# Nanobody design against a Cesiribacteraceae Rieske domain-containing protein

Target sequence: MNKGLALLLALMAMLFTACDEEEPQGSIPYVPVYIEINLDDLRYQNLNSGGWVYLEGGIRGIVLIKESDSRYLAFERTCTYQPQEECARVEMHPTGIYLHDESCCGSQFDRRGQVLKGPASQPLRQYATARNGVYLIISN

Starting nanobody: QVQLVESGGGLVQAEGSLRLSCLVSGDVDDFAPMGWYRQAPGKQREFVARITGLGKIHYADSVRGRFTISKDNSKKTLYLQMGSLQPEDTAVYYCRLTDGKVYWGQGTQVTVSS

The two are predicted to dock like this:
């Protein structure tokens, strides 16, 4: 290989590494989730008054959001931006209209877990919800 | 469009003080989270202090009680007041801001001699 070709290949390699300047979005590991809550329990009153509560479970907790009388959404609280960072955890903004990674990067997500503002680029991990009478089951 | 320029670094003796500044230019949210990180030679960049979007302040354990983070939105400047400096505080200090994406400054060197 002549010197001109080797120099071109080295330059292309440097360009490829420069093109990776965006921080990678990490992955959130799987953990089993099965939670049954009684919607009439006073611990969950905020679902009715404010429309959300926090549950233990998942990686860094779960936020449960009442979207309507017939629909509940459950999200993993681990932020999808650099999820390995210990501070990467979303909470509902005091206004109640979006979630944000207040502790860490400040990414914002709507109440359906979709990205509103980066640096996160992936929606929040969602757990399945199923209602059986007064019970709600959150699972994956 | 968004640029962060740190200043205020230098050489200081142990137990001394320095104040770092980070001037923000460009159009950023007043509530954008901002913070300081540092990187010593041969080590990974580590968290030092942050002001969150809701105004909460966090410090790394190694600097709590010695460093104070603050900001002045009218001057678009983030500060780090560093007191009781020790040789292990020697590093390049970086300003960080997140507003849609992550922005870093170029860094300012702090060297603490014994």
């Amino acid at each position: 290989m002549n010197k001109g070709l080797a120099l071109l290949l080295a330059l292309m390699a440097m360009l490829f590494t420069a093109c990776d300047e965006e921080e990678p979005q990490g992955s959130i590991p799987y953990v089993p989730v099965y939670i049954e809550i009684n919607l009439d329990d006073l611990r969950y009153q905020n679902l009715n008054s404010g429309g959300w509560v926090y549950l233990e479970g998942g990686i860094r907790g779960i936020v449960l959001i009442k979207e309507s009388d017939s629909r509940y959404l459950a999200f993993e609280r681990t932020c999808t931006y650099q999820p390995q960072e210990e501070c990467a955890r979303v909470e509902m903004h005091p206004t109640g209209i979006y979630l944000h990674d207040e502790s860490c990067c400040g990414s914002q997500f709507d109440r359906r877990g979709q990205v509103l503002k980066g640096p996160a680029s992936q929606p929040l991990r969602q757990y399945a919800t199923a209602r059986n009478g007064v019970y709600l089951i959150i699972s994956n | 469009q968004v640029q962060l320029v740190e200043s205020g670094g230098g050489l200081v003796q142990a137990e001394g003080s320095l104040r770092l500044s980070c001037l923000v230019s460009g159009d950023v949210d007043d509530f954008a989270p901002m913070g300081w990180y540092r990187q010593a030679p041969g080590k990974q960049r580590e968290f030092v202090a942050r002001i969150t979007g809701l105004g909460k302040i966090h410090y790394a354990d190694s600097v709590r009680g010695r460093f104070t983070i603050s900001k002045d939105n009218s001057k678009k400047t983030l500060y780090l007041q560093m007191g009781s400096l020790q040789p292990e505080d020697t590093a390049v200090y970086y300003c960080r801001l997140t507003d849609g994406k992550v922005y870093w400054g170029q860094g300012t060197q702090v060297t603490v001699s014994s």

The site lay mostly in loops of this Rieske domain-containing protein. The nanobody's CDR2 met target Pro94, His100, Glu102 and Ser103, its CDR3 met Tyr81, Cys105, Lys117 and Pro119, and CDR1 also reached Lys117. Residues are numbered sequentially along each chain, not by an antibody scheme.

All structures and binding outcomes here were computed, and none was measured. Each round mutated the parent sequence, meaning the best design up to that point.

## CDR3 at the target's Cys105 and Lys117

Round 1 combined Thr98Ile and Asp99Ser and scored far below the parent sequence. The binder's Thr98 had hydrogen-bonded to the backbone of target Cys105, while Asp99 formed a salt bridge with target Lys117. Isoleucine lacks the hydroxyl and serine the charge, so either could have mattered. The variant had no reliable docked structure.

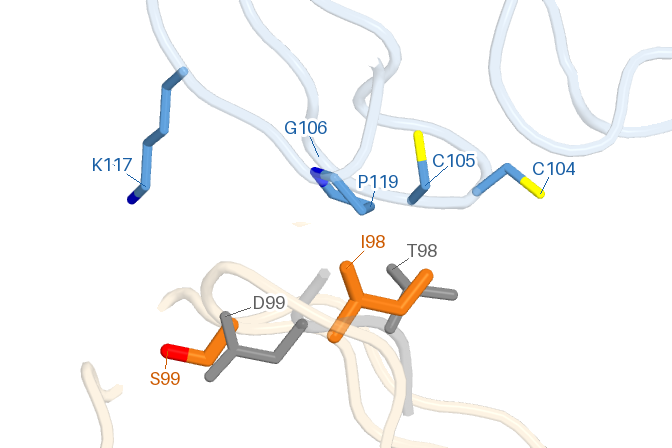
Thr98Ile and Asp99Ser are shown near target Cys105 and Lys117, with old side chains gray, new ones orange and target residues blue. The close-ups each come from a single predicted structure, whose polar contacts are dashed; the text counts only contacts that most of the models share.

In round 2, Asp99Glu with Gly100Leu gave a large predicted loss. Glutamate kept the charge that had paired with target Lys117 but lengthened its reach. Leucine added bulk where glycine had grazed target Lys117, Gly118 and Pro119. Crowding was plausible, though the uncertain model could not separate the mutations.

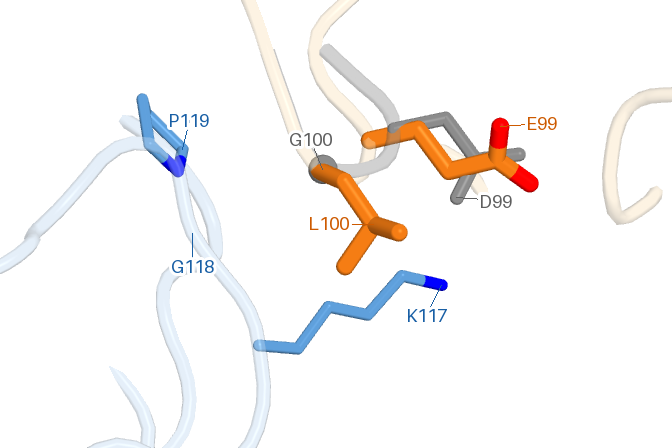
Asp99Glu and Gly100Leu are overlaid on the earlier pose beside target Lys117, Gly118 and Pro119.

Thr98Leu, in round 3, was predicted to destabilize the complex severely, and no dependable binding geometry emerged. Like isoleucine, leucine is larger than threonine and cannot hydrogen-bond through its side chain. The spot beside the target's Cys105 backbone apparently suited a small polar residue.

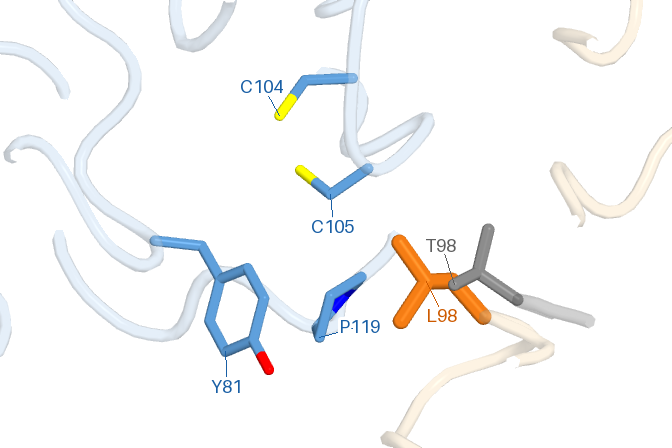
Thr98Leu is shown with target Tyr81, Cys104, Cys105 and Pro119.

## The CDR1, CDR2 and CDR3 faces

Round 4 introduced Pro33Val in CDR1, which ranked far lower than the parent sequence and could not be placed with confidence. Proline had only brushed target Cys104, Cys105 and Gly106, too little contact to explain the drop. Its ring may have held the loop in shape.

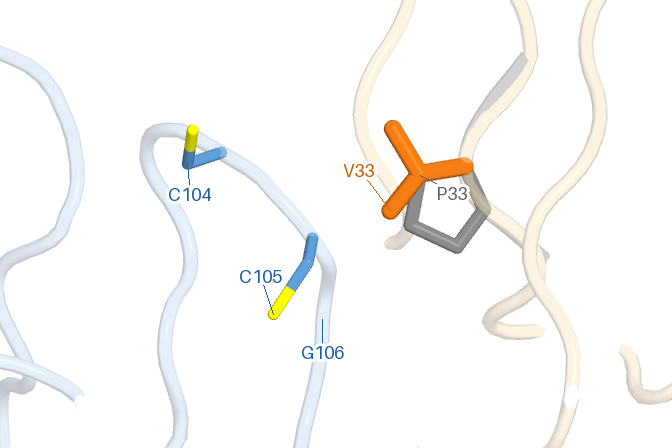
Pro33Val is overlaid on the earlier pose near target Cys104, Cys105 and Gly106.

Asp29Ser and Leu54Phe, paired in round 5, were predicted to weaken binding greatly. The first removed a CDR1 salt bridge to target Lys117. The second put an aromatic ring where leucine had nestled against target Pro94, His100 and Glu102, its backbone hydrogen-bonded to Glu102. The ring may have fitted poorly, but no trustworthy pose resulted and neither mutation was tested alone.

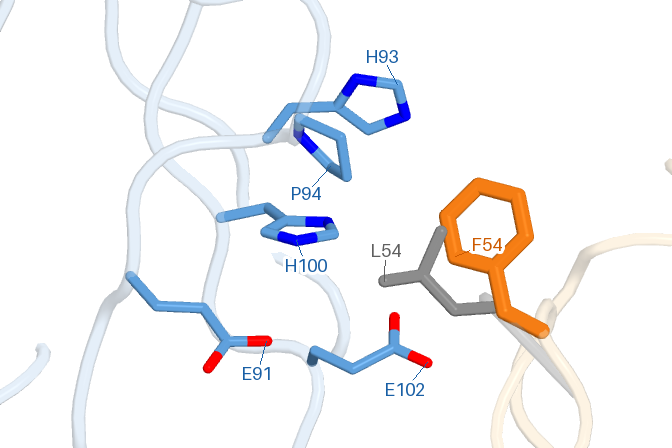
Leu54Phe is shown among target Glu91, His93, Pro94, His100 and Glu102.

Round 6 tested Asp99Thr alone, and the predicted loss was large. Threonine is close to aspartate in size but neutral, so it could not keep the salt bridge to target Lys117. The docking became uncertain.

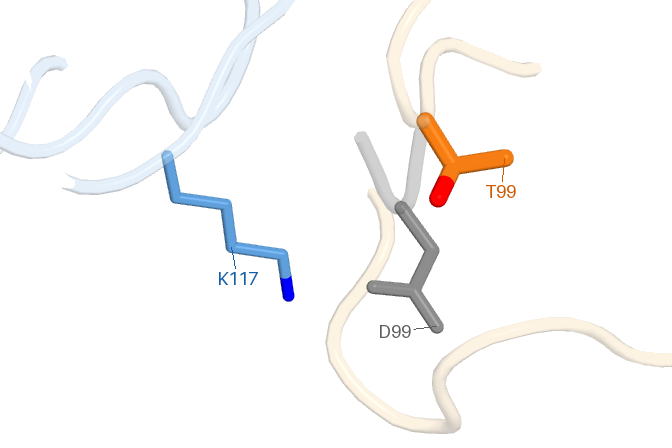
Asp99Thr is shown beside target Lys117.

Asp99Ser by itself, in round 7, scored far below the parent sequence, again without a settled pose. This mutation was therefore enough to produce a drop like that of round 1. Neither hydroxyl side chain had substituted for aspartate, suggesting that target Lys117 needed a charged partner here.

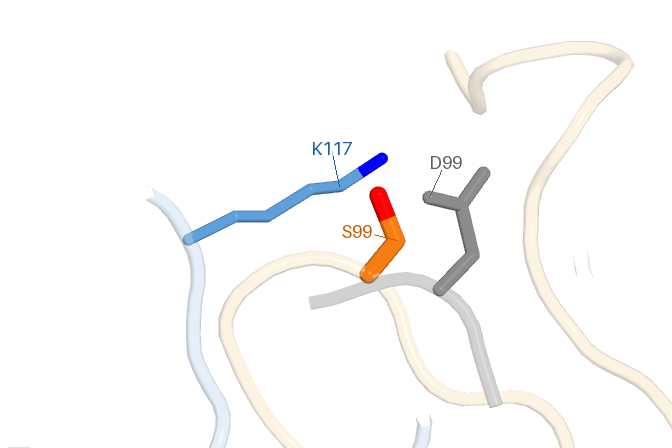
Asp99Ser is shown beside target Lys117.

Round 8 joined Leu54Ser to Thr98Ile and ranked far lower, with no credible placement on the target. Serine offered little of the nonpolar surface that leucine had laid against target Pro94 and His100, and isoleucine removed the hydroxyl facing target Cys105. Their separate contributions remained unknown.

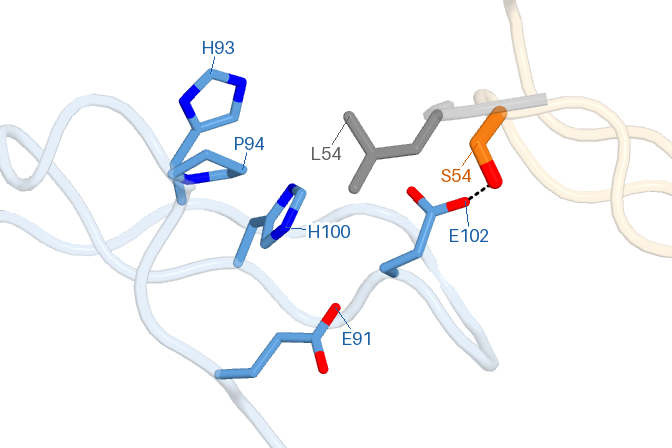
Leu54Ser is shown among target Glu91, His93, Pro94, His100 and Glu102.

For round 9, Pro33Val with Val102Asp was predicted to destabilize the complex heavily. The binder's Val102 had rested against target Tyr81 and Pro119, but the model was too uncertain to show what aspartate did there. Pro33Val had already caused a large drop alone, so this round said little about Val102Asp.

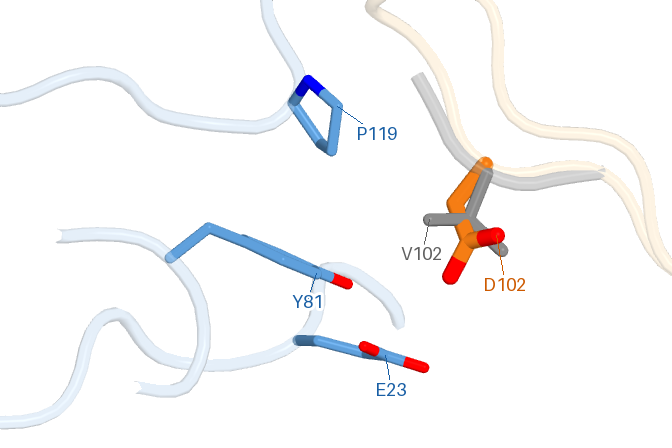
Val102Asp is overlaid on the earlier pose with target Glu23, Tyr81 and Pro119.

Gly53Leu in CDR2 brought a large predicted loss in round 10 and left the binding mode unresolved. Glycine had made only glancing contact with target Glu102. A bulky, branched side chain may have crowded that residue or distorted the binder's loop.

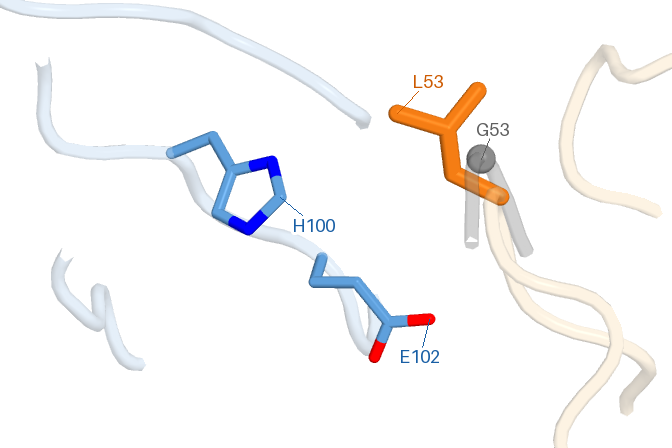
Gly53Leu is shown near target His100 and Glu102.

## Around the target's Pro119 and Glu102

Round 11 made Lys101Arg in CDR3, which scored about level with the parent sequence and was not kept. Both side chains merely skimmed target Pro119, so exchanging one positive group for another apparently changed little.

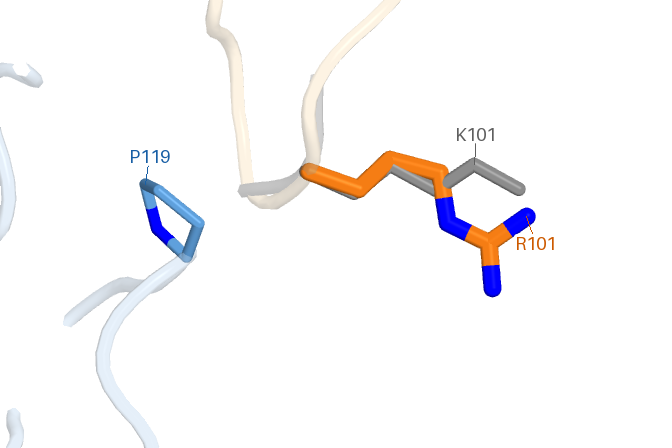
Lys101Arg is shown beside target Pro119.

Thr52Ser with Arg96Lys, in round 12, ranked lower. Serine preserved threonine's hydrogen bond and packing with target Glu102, and the binder's Lys56 newly leaned against that glutamate. Arg96 had lightly touched target Tyr81 and Gln82, whereas lysine reached only Gln82. These small shifts did not clearly explain the result, and the starting design remained the parent sequence.

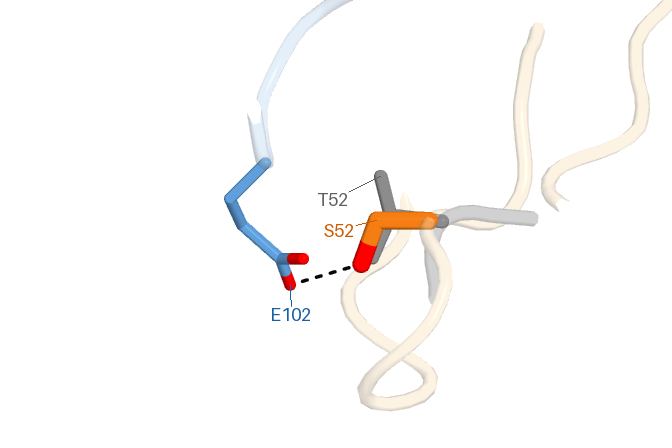
Thr52Ser is shown beside target Glu102.

In round 13, Lys56Arg in CDR2 was predicted to strengthen binding. Lysine had only grazed target Glu102, while arginine formed a salt bridge with target Glu91. The charge was unchanged, so the gain probably came from arginine's longer reach and broad guanidinium group. This variant became the parent sequence.

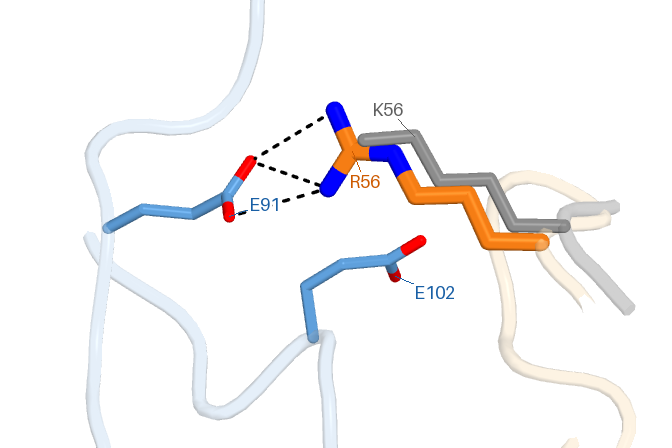
Lys56Arg is shown with target Glu91 and Glu102.

Round 14 added Lys101Gly and Val102Asp and scored above that parent sequence. Glycine, like lysine, hardly met target Pro119. Aspartate gave up valine's packing against Pro119 but stayed against target Tyr81 and gained a hydrogen bond to it, a natural pairing for a carboxylate and a tyrosine.

Elsewhere, binder Arg96 hydrogen-bonded to target Gln82, and binder Pro33 and Thr98 settled against target Gly106 and Cys105, respectively. Glycine's flexibility may have helped CDR3 adjust, but neither mutation could be credited alone. Both were carried forward, and the result pointed to Pro33Val as the likely problem in round 9.

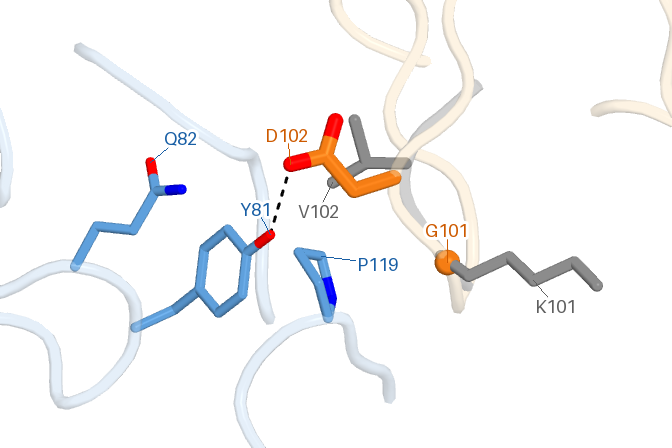
Lys101Gly and Val102Asp are shown with target Tyr81, Gln82 and Pro119.

Phe31Thr and Gly53Ala gave a predicted gain in round 15, and both were kept. Binder position 31 made no persistent target contact before or after. Ala53 packed against target Glu102 and formed a hydrogen bond with it, backbone to backbone, where glycine had scarcely touched it. Given the result with leucine, there seemed to be room for a methyl group but not much more, although Phe31Thr could also have contributed indirectly.

The binder's Arg50 shifted its packing from target Cys104 to Cys87. The salt bridge from binder Asp29 to target Lys117 disappeared, suggesting that it was dispensable in this design.

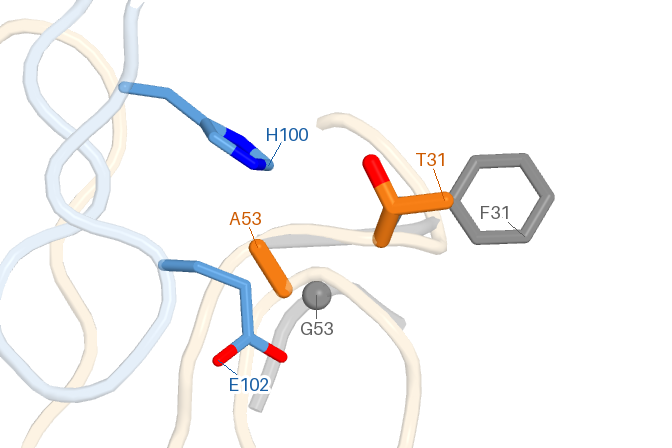
Gly53Ala and Phe31Thr are shown with target His100 and Glu102, the old binder overlaid on the new pose.

## The interface as a whole

The best design came from round 15 and carried Phe31Thr, Gly53Ala, Lys56Arg, Lys101Gly and Val102Asp. It ranked far higher than the starting nanobody, and its interface was predicted with confidence.

Final nanobody: QVQLVESGGGLVQAEGSLRLSCLVSGDVDDTAPMGWYRQAPGKQREFVARITALGRIHYADSVRGRFTISKDNSKKTLYLQMGSLQPEDTAVYYCRLTDGGDYWGQGTQVTVSS

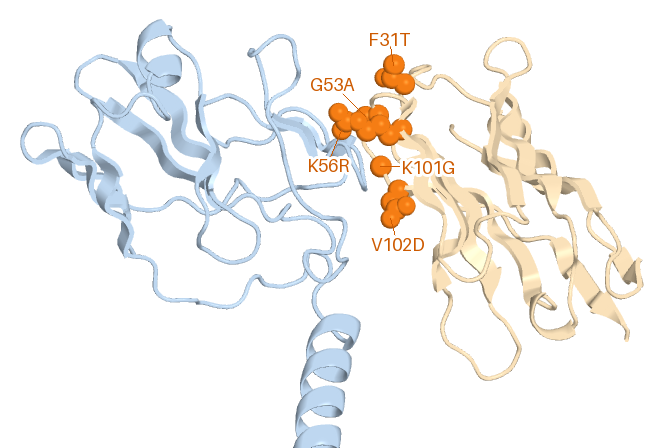
The whole final complex is shown with the target pale blue, the binder pale orange and the side chains that differ from the start as orange spheres.

In CDR2, the predictions favored a close fit around target Glu102: a hydrogen-bonding threonine at binder position 52, a small alanine at 53, and leucine at 54 against target Pro94 and His100. Arginine was preferred at 56, where it ultimately bridged both target Glu91 and Glu102.

In CDR3, they favored threonine at 98 for the target's Cys105 backbone and aspartate at 99 for its Lys117. Binder Gly100 ended up sharing a backbone hydrogen bond with target Gly118. Binder Arg96 and Asp102 supplied polar partners for target Gln82 and Tyr81, with Asp102 favored in combination with Gly101.

The clearest predicted liabilities in the binder were valine in place of Pro33, leucine at 53 or 98, and a neutral serine or threonine at 99. Replacing Leu54 or enlarging Gly100 also warranted caution, though those mutations were only tested alongside others.